# Fitting a minibinder to the flagellar protein FliJ

A tyrosine stands out from a helix of the target, offering a flat ring to pack against and a hydroxyl for hydrogen bonding. Around it lie more aromatic rings, several leucines and a scattering of polar side chains. The target is flagellar FliJ from Gammaproteobacteria, and its partner is a 68-residue minibinder.

Target sequence: MAESRAKRMQVVLSLAKKQEDEAANKLSQYREQLVLEQRQLVELRDYAAQYLNAQGALREGILAHELINYSSFIYRLNEACTEQEAKVARMTRLLESLQQQWRVKHQKRKSIEELIVRLQHEDNLIADKLLQKELDDLSAQQLQRQRDST

Starting binder: SLAGVASGGPLNPEEKKAVRAQVKALKKMIKYFERRLKVAGKLAKPFVKEIIAFLKSVVKRLERALKK

All structures and outcomes here are computed predictions, not measurements. That tyrosine, target Y47, initially meets binder F33, R36, A44 and V48. Each round mutates the best binder so far, called the reference.

## Round 1: Positions 32 and 48

The mutations are Y to K at position 32 and V to I at position 48. Binder Y32 rests against target Q50 and hydrogen-bonds to it, while V48 contacts target Y47.

Our model suggests that the pair hinders recognition of FliJ, so it is dropped. Isoleucine keeps the contact with target Y47, but lysine only grazes target Q50, and binder R36 and A44 each lose an interaction with target Y47. Those losses may outweigh the contacts gained nearby.

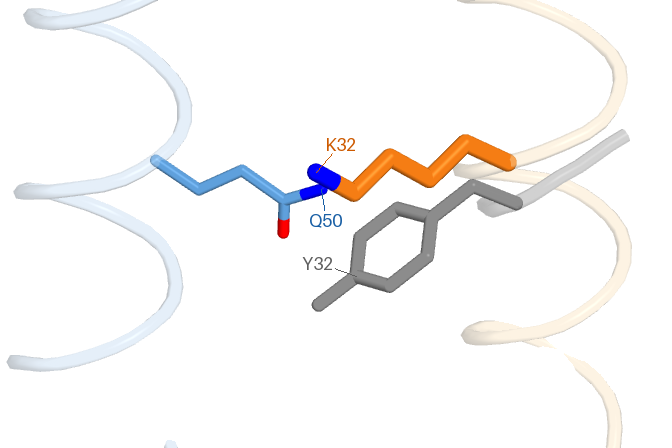
Y to K at position 32, with the old side chain gray, the new one orange and target Q50 blue. In every panel, a dashed line is a polar contact in that particular model; the description keeps to bonds found in a majority of the models.

## Round 2: Positions 41 and 43

This round combines G to S at position 41 with L to R at position 43. The loop glycine makes a backbone hydrogen bond to target E43. The leucine, early in helix 3, makes one to target Q40 and nestles against target Q40, L44 and Q84.

According to the prediction, this variant binds far worse than the reference, and it is discarded. No reliable placement emerges, so contacts cannot show which mutation is responsible.

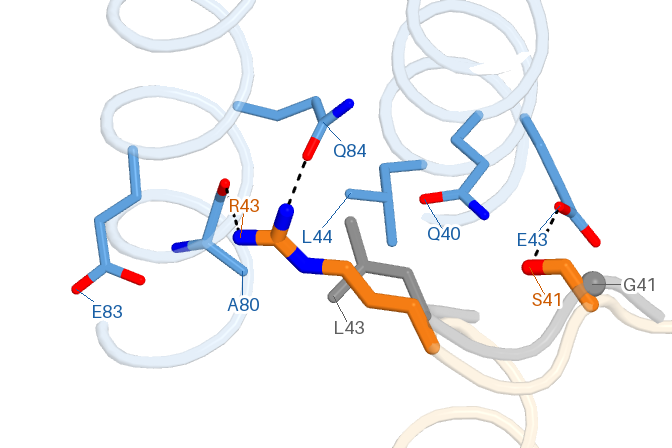
G to S at position 41 and L to R at position 43, near target Q40, E43, L44 and Q84.

## Round 3: Positions 29 and 68

Next come M to V at position 29 and K to Q at position 68. The helix 2 methionine brushes target A54, and the terminal lysine has no lasting partner.

The pair is likely neutral for predicted binding, and the reference stays. Both replacements remain peripheral, which may explain why.

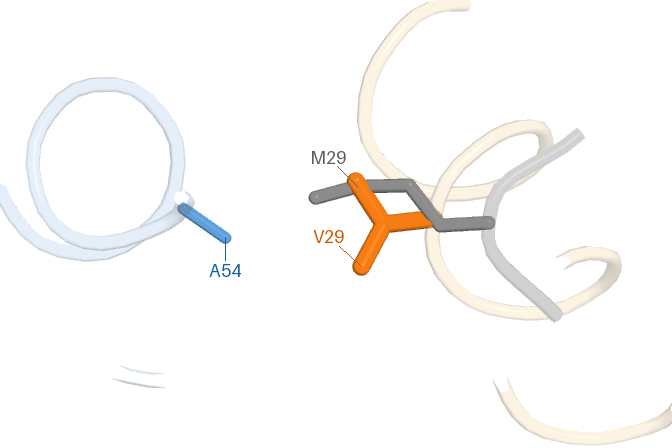
M to V at position 29, beside target A54.

## Round 4: Positions 48 and 51

Helix 3 receives V to L at position 48 and I to V at position 51. The original valine touches target Y47, and the isoleucine touches target Y51 and F73.

With these mutations, the modelled association seems to deteriorate, and neither is kept. The binding geometry is uncertain, though reshaping two hydrophobic side chains could spoil their fit against the rings.

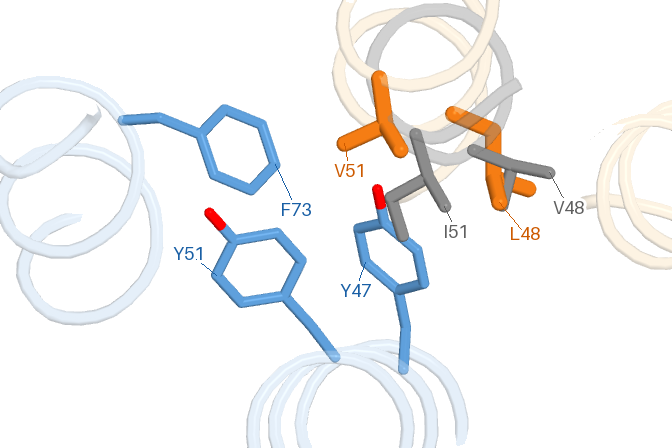
V to L at position 48 and I to V at position 51, with target Y47, Y51 and F73.

## Round 5: Positions 41 and 55

Here G to A at position 41 accompanies L to V at position 55. The glycine has its backbone hydrogen bond to target E43, while the leucine just reaches target L58.

Our model suggests that this combination hinders recognition, so the reference stands. Alanine lies against target Q40 and E43 but lacks the hydrogen bond, and binder F33 shifts from target Y47 to Y51. Either change could matter, and the valine may contribute too.

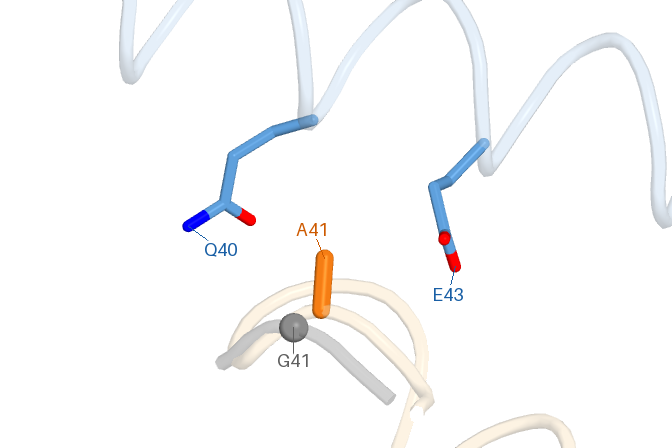
G to A at position 41, beside target Q40 and E43.

## Round 6: Position 43

L to R at position 43 now appears alone, replacing the leucine that meets target Q40, L44 and Q84.

The variant is predicted to bind worse than the reference and is set aside. It cannot be placed reliably, but a long, charged side chain plausibly suits the surface around target L44 poorly. The larger loss in round 2 suggests that serine added a cost in that pairing.

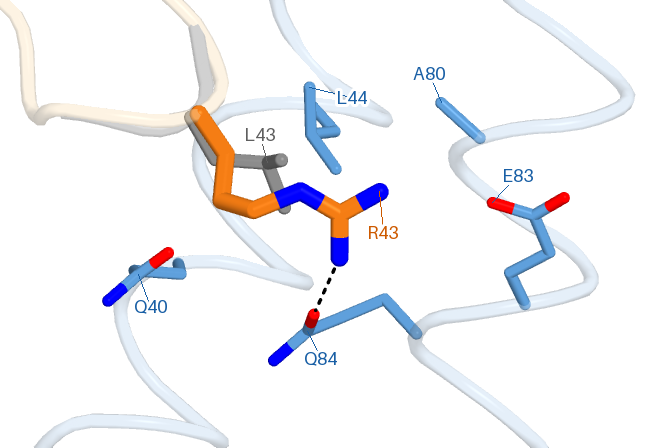
L to R at position 43, near target Q40, L44 and Q84.

## Round 7: Positions 33 and 41

The mutations are F to Y at position 33 and G to L at position 41. The helix 2 phenylalanine leans on target Y47, and the glycine offers only its backbone bond to target E43.

The pair is likely beneficial for predicted binding and becomes the reference. Binder Y33 keeps the ring contact and adds a hydrogen bond to target Q50, although binder Y32 stops packing there. L41 preserves the backbone bond while covering target R39, Q40 and E43, whose side chains have nonpolar stretches. Either mutation, or both, may supply the gain.

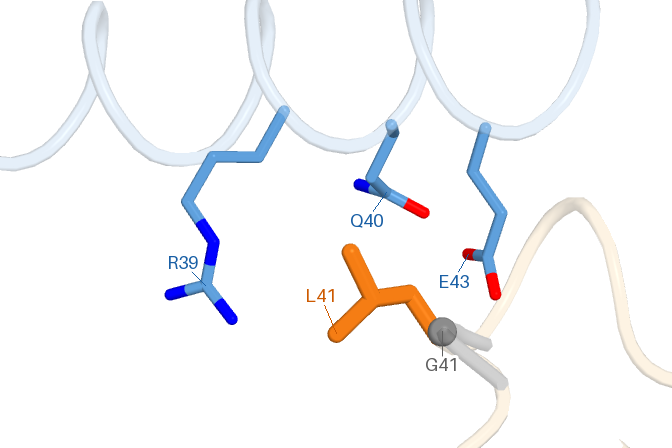
G to L at position 41, with target R39, Q40 and E43.

## Round 8: Position 44

A to L at position 44 enlarges a helix 3 residue that sits against target E43 and Y47.

With leucine, the computed association seems to deteriorate sharply, so alanine stays. No dependable arrangement is found. The helices probably approach too closely here to admit a bulky side chain.

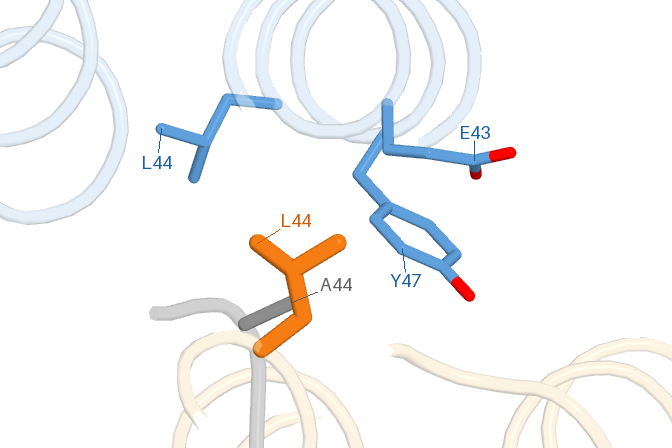
A to L at position 44, among target E43, L44 and Y47.

## Round 9: Positions 1 and 62

S to E at position 1 is paired with L to I at position 62. Neither original residue holds a steady target contact in the reference.

Our model suggests that recognition is essentially unaffected, and neither mutation is retained. The glutamate skims target E60 and the isoleucine meets target I62, apparently adding little.

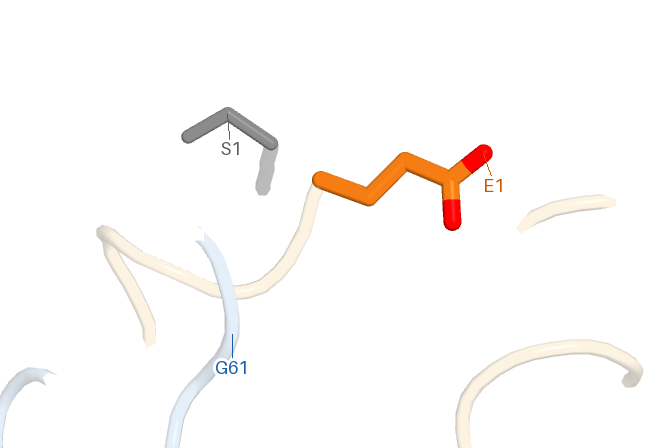
S to E at position 1, near target G61.

## Round 10: Positions 5 and 42

This round tries V to I at position 5 and K to P at position 42. The helix 1 valine has no consistent partner on FliJ, and the lysine grazes target Q40.

According to the prediction, the variant binds much like the reference, which remains. Contacts are unchanged. Proline is probably tolerated because it sits at the start of helix 3, where its missing backbone NH matters little.

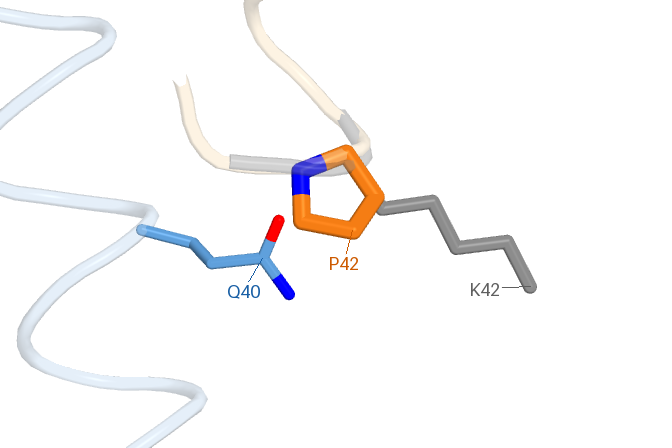
K to P at position 42, beside target Q40.

## Round 11: Position 55

L to I at position 55 alters a helix 3 residue that now has no stable target contact.

The mutation is likely neutral for modelled binding and is not adopted. Isoleucine also stays clear of FliJ. Binder Y32 loses its hydrogen bond to target Q50, suggesting that this bond is dispensable here.

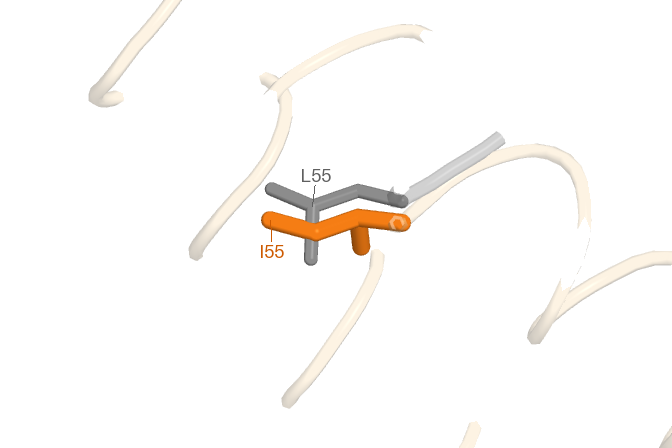
L to I at position 55, with no target residue close enough to draw.

## Round 12: Position 51

I to F at position 51 replaces a helix 3 side chain that currently packs only against target F73.

With phenylalanine, the predicted association seems to improve, giving a new reference. The ring reaches target Y51, L58, Y70 and F73. Binder Y33 also gains contact with target Y51, while binder Y32 loses its bond to target Q50. The larger, flat side chain probably fills this aromatic hollow better.

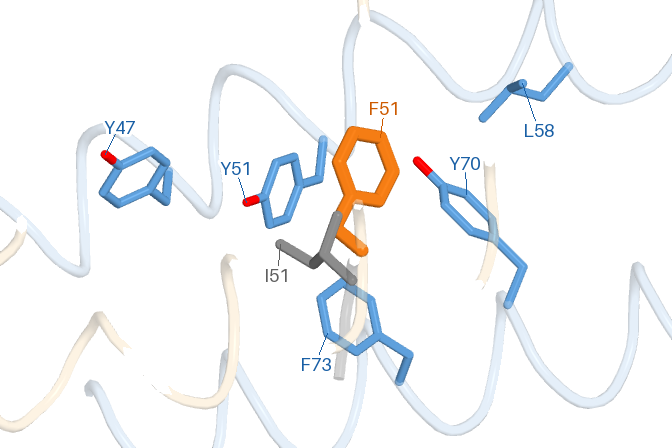
I to F at position 51, among target Y47, Y51, L58, Y70 and F73.

## Round 13: Positions 41 and 47

L to S at position 41 comes with F to Y at position 47. The leucine covers target R39, Q40 and E43, and the phenylalanine lies among target L44, F73, R76, L77 and A80.

Our model suggests little effect on recognition, so the reference is unchanged. Serine packs less but keeps the backbone bond to target E43 and adds another hydrogen bond to it. Tyrosine retains the ring's partners except target R76. Gains and losses may cancel.

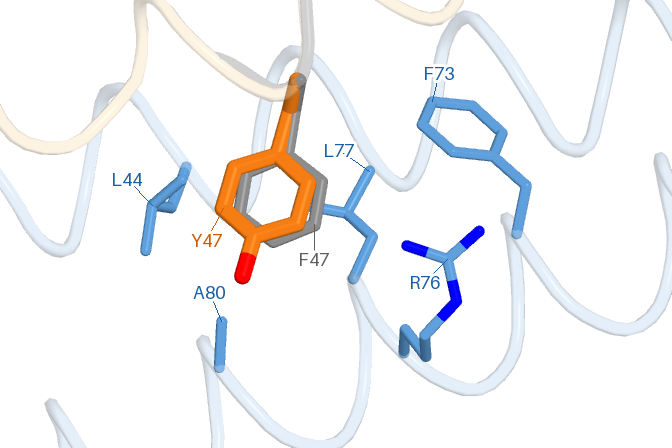
F to Y at position 47, with target L44, F73, R76, L77 and A80.

## Round 14: Position 39

V to R at position 39 changes a helix 2 residue in glancing contact with target E43.

The variant is predicted to bind no differently and is not carried forward. Arginine forms no salt bridge with that glutamate, so a nearby opposite charge appears insufficient.

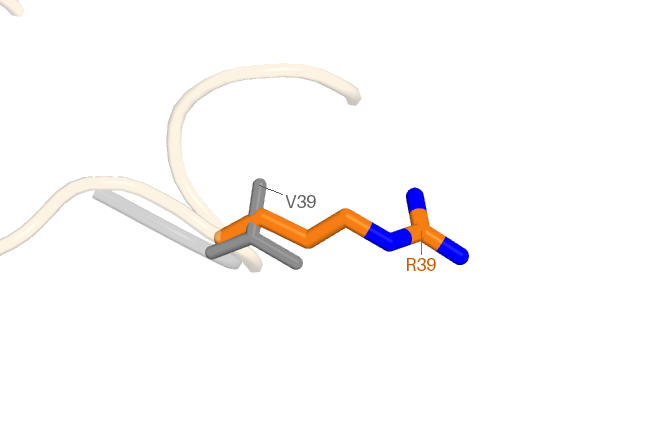
V to R at position 39, with no target residue near enough to show.

## Round 15: Positions 22 and 50

The mutations are Q to W at position 22 and E to Y at position 50. The helix 2 glutamine hydrogen-bonds to the backbone of target A57. The helix 3 glutamate touches target F73 and forms a salt bridge with target R76.

Together they are likely beneficial for computed binding, and both enter the reference. Binder W22 spreads over target A57, L58 and G61 and hydrogen-bonds to that glycine's backbone. Binder Y50 keeps target F73 but gives up the salt bridge, and binder R61 loses some contacts. Tryptophan's broad packing may outweigh these losses, although neither mutation is tested alone.

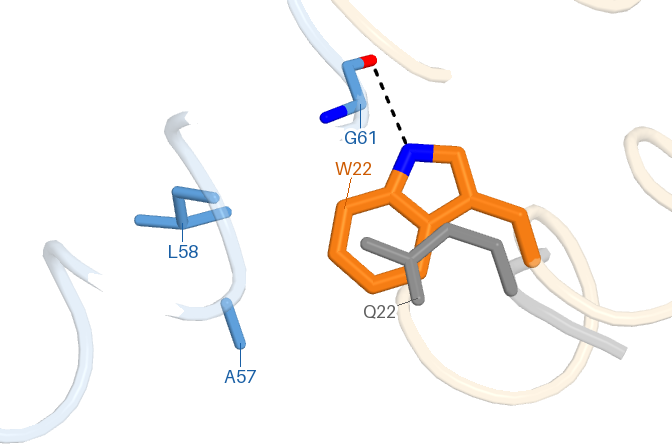
Q to W at position 22, with target A57, L58 and G61.

## Round 16: Positions 43 and 51

L to Y at position 43 joins F to Y at position 51. The leucine contacts target Q40, L44 and Q84, and the phenylalanine contacts target Y51, Y70 and F73.

With both tyrosines, the modelled association seems to deteriorate greatly, and they are rejected. There is no trustworthy structure to explain this. Crowding at position 43 and burial of an unpaired hydroxyl at position 51 are both possible.

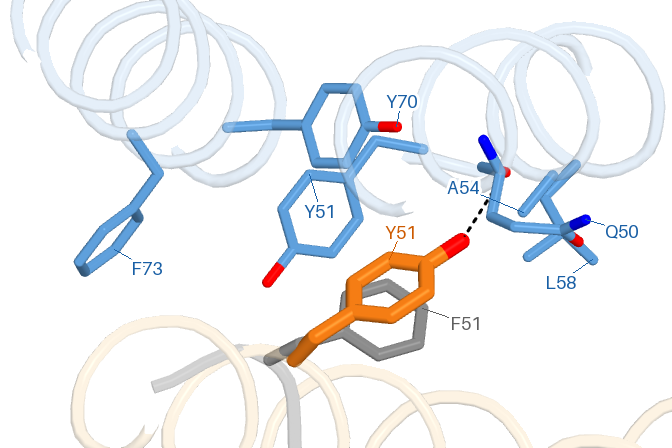
F to Y at position 51, near target Y51, L58, Y70 and F73.

## What FliJ wants from a binder

The best design comes from round 15 and is predicted to bind far better than the start. It carries the new residues W22, Y33, L41, Y50 and F51.

Final binder: SLAGVASGGPLNPEEKKAVRAWVKALKKMIKYYERRLKVALKLAKPFVKYFIAFLKSVVKRLERALKK

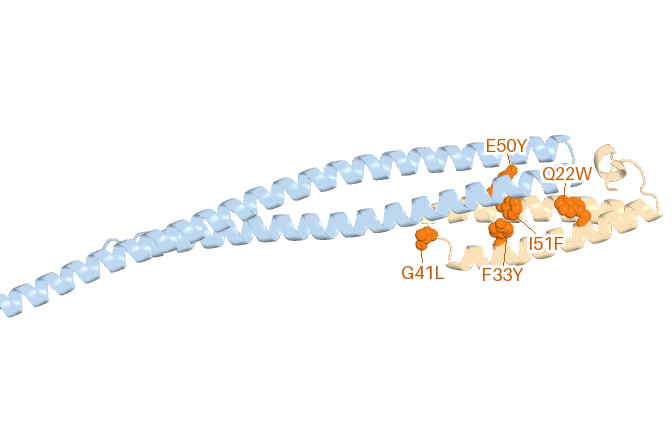
The final complex, with the target pale blue, the binder pale orange and side chains that differ from the start as orange spheres.

The predictions favor a hydrophobic face on binder helix 3, with phenylalanine at position 51 among the target's rings, an aromatic at 47, leucine at 43, and small alanine and valine at 44 and 48. Around this core, they favor a loop residue at 41 that preserves the backbone bond to target E43, and aromatics that both pack and hydrogen-bond at 22 and 33, though that evidence comes from paired mutations. Binder Y50 and F54 extend the packing, while binder R36 and R61 form salt bridges with target D46 and E66.

The predictions disfavor bulk at position 44 and arginine at 43. They also disfavor three combinations: tyrosines at both 43 and 51, leucine at 48 with valine at 51, and lysine at 32 with isoleucine at 48. Mutations that leave a side chain on the fringe of the interface offer little predicted gain.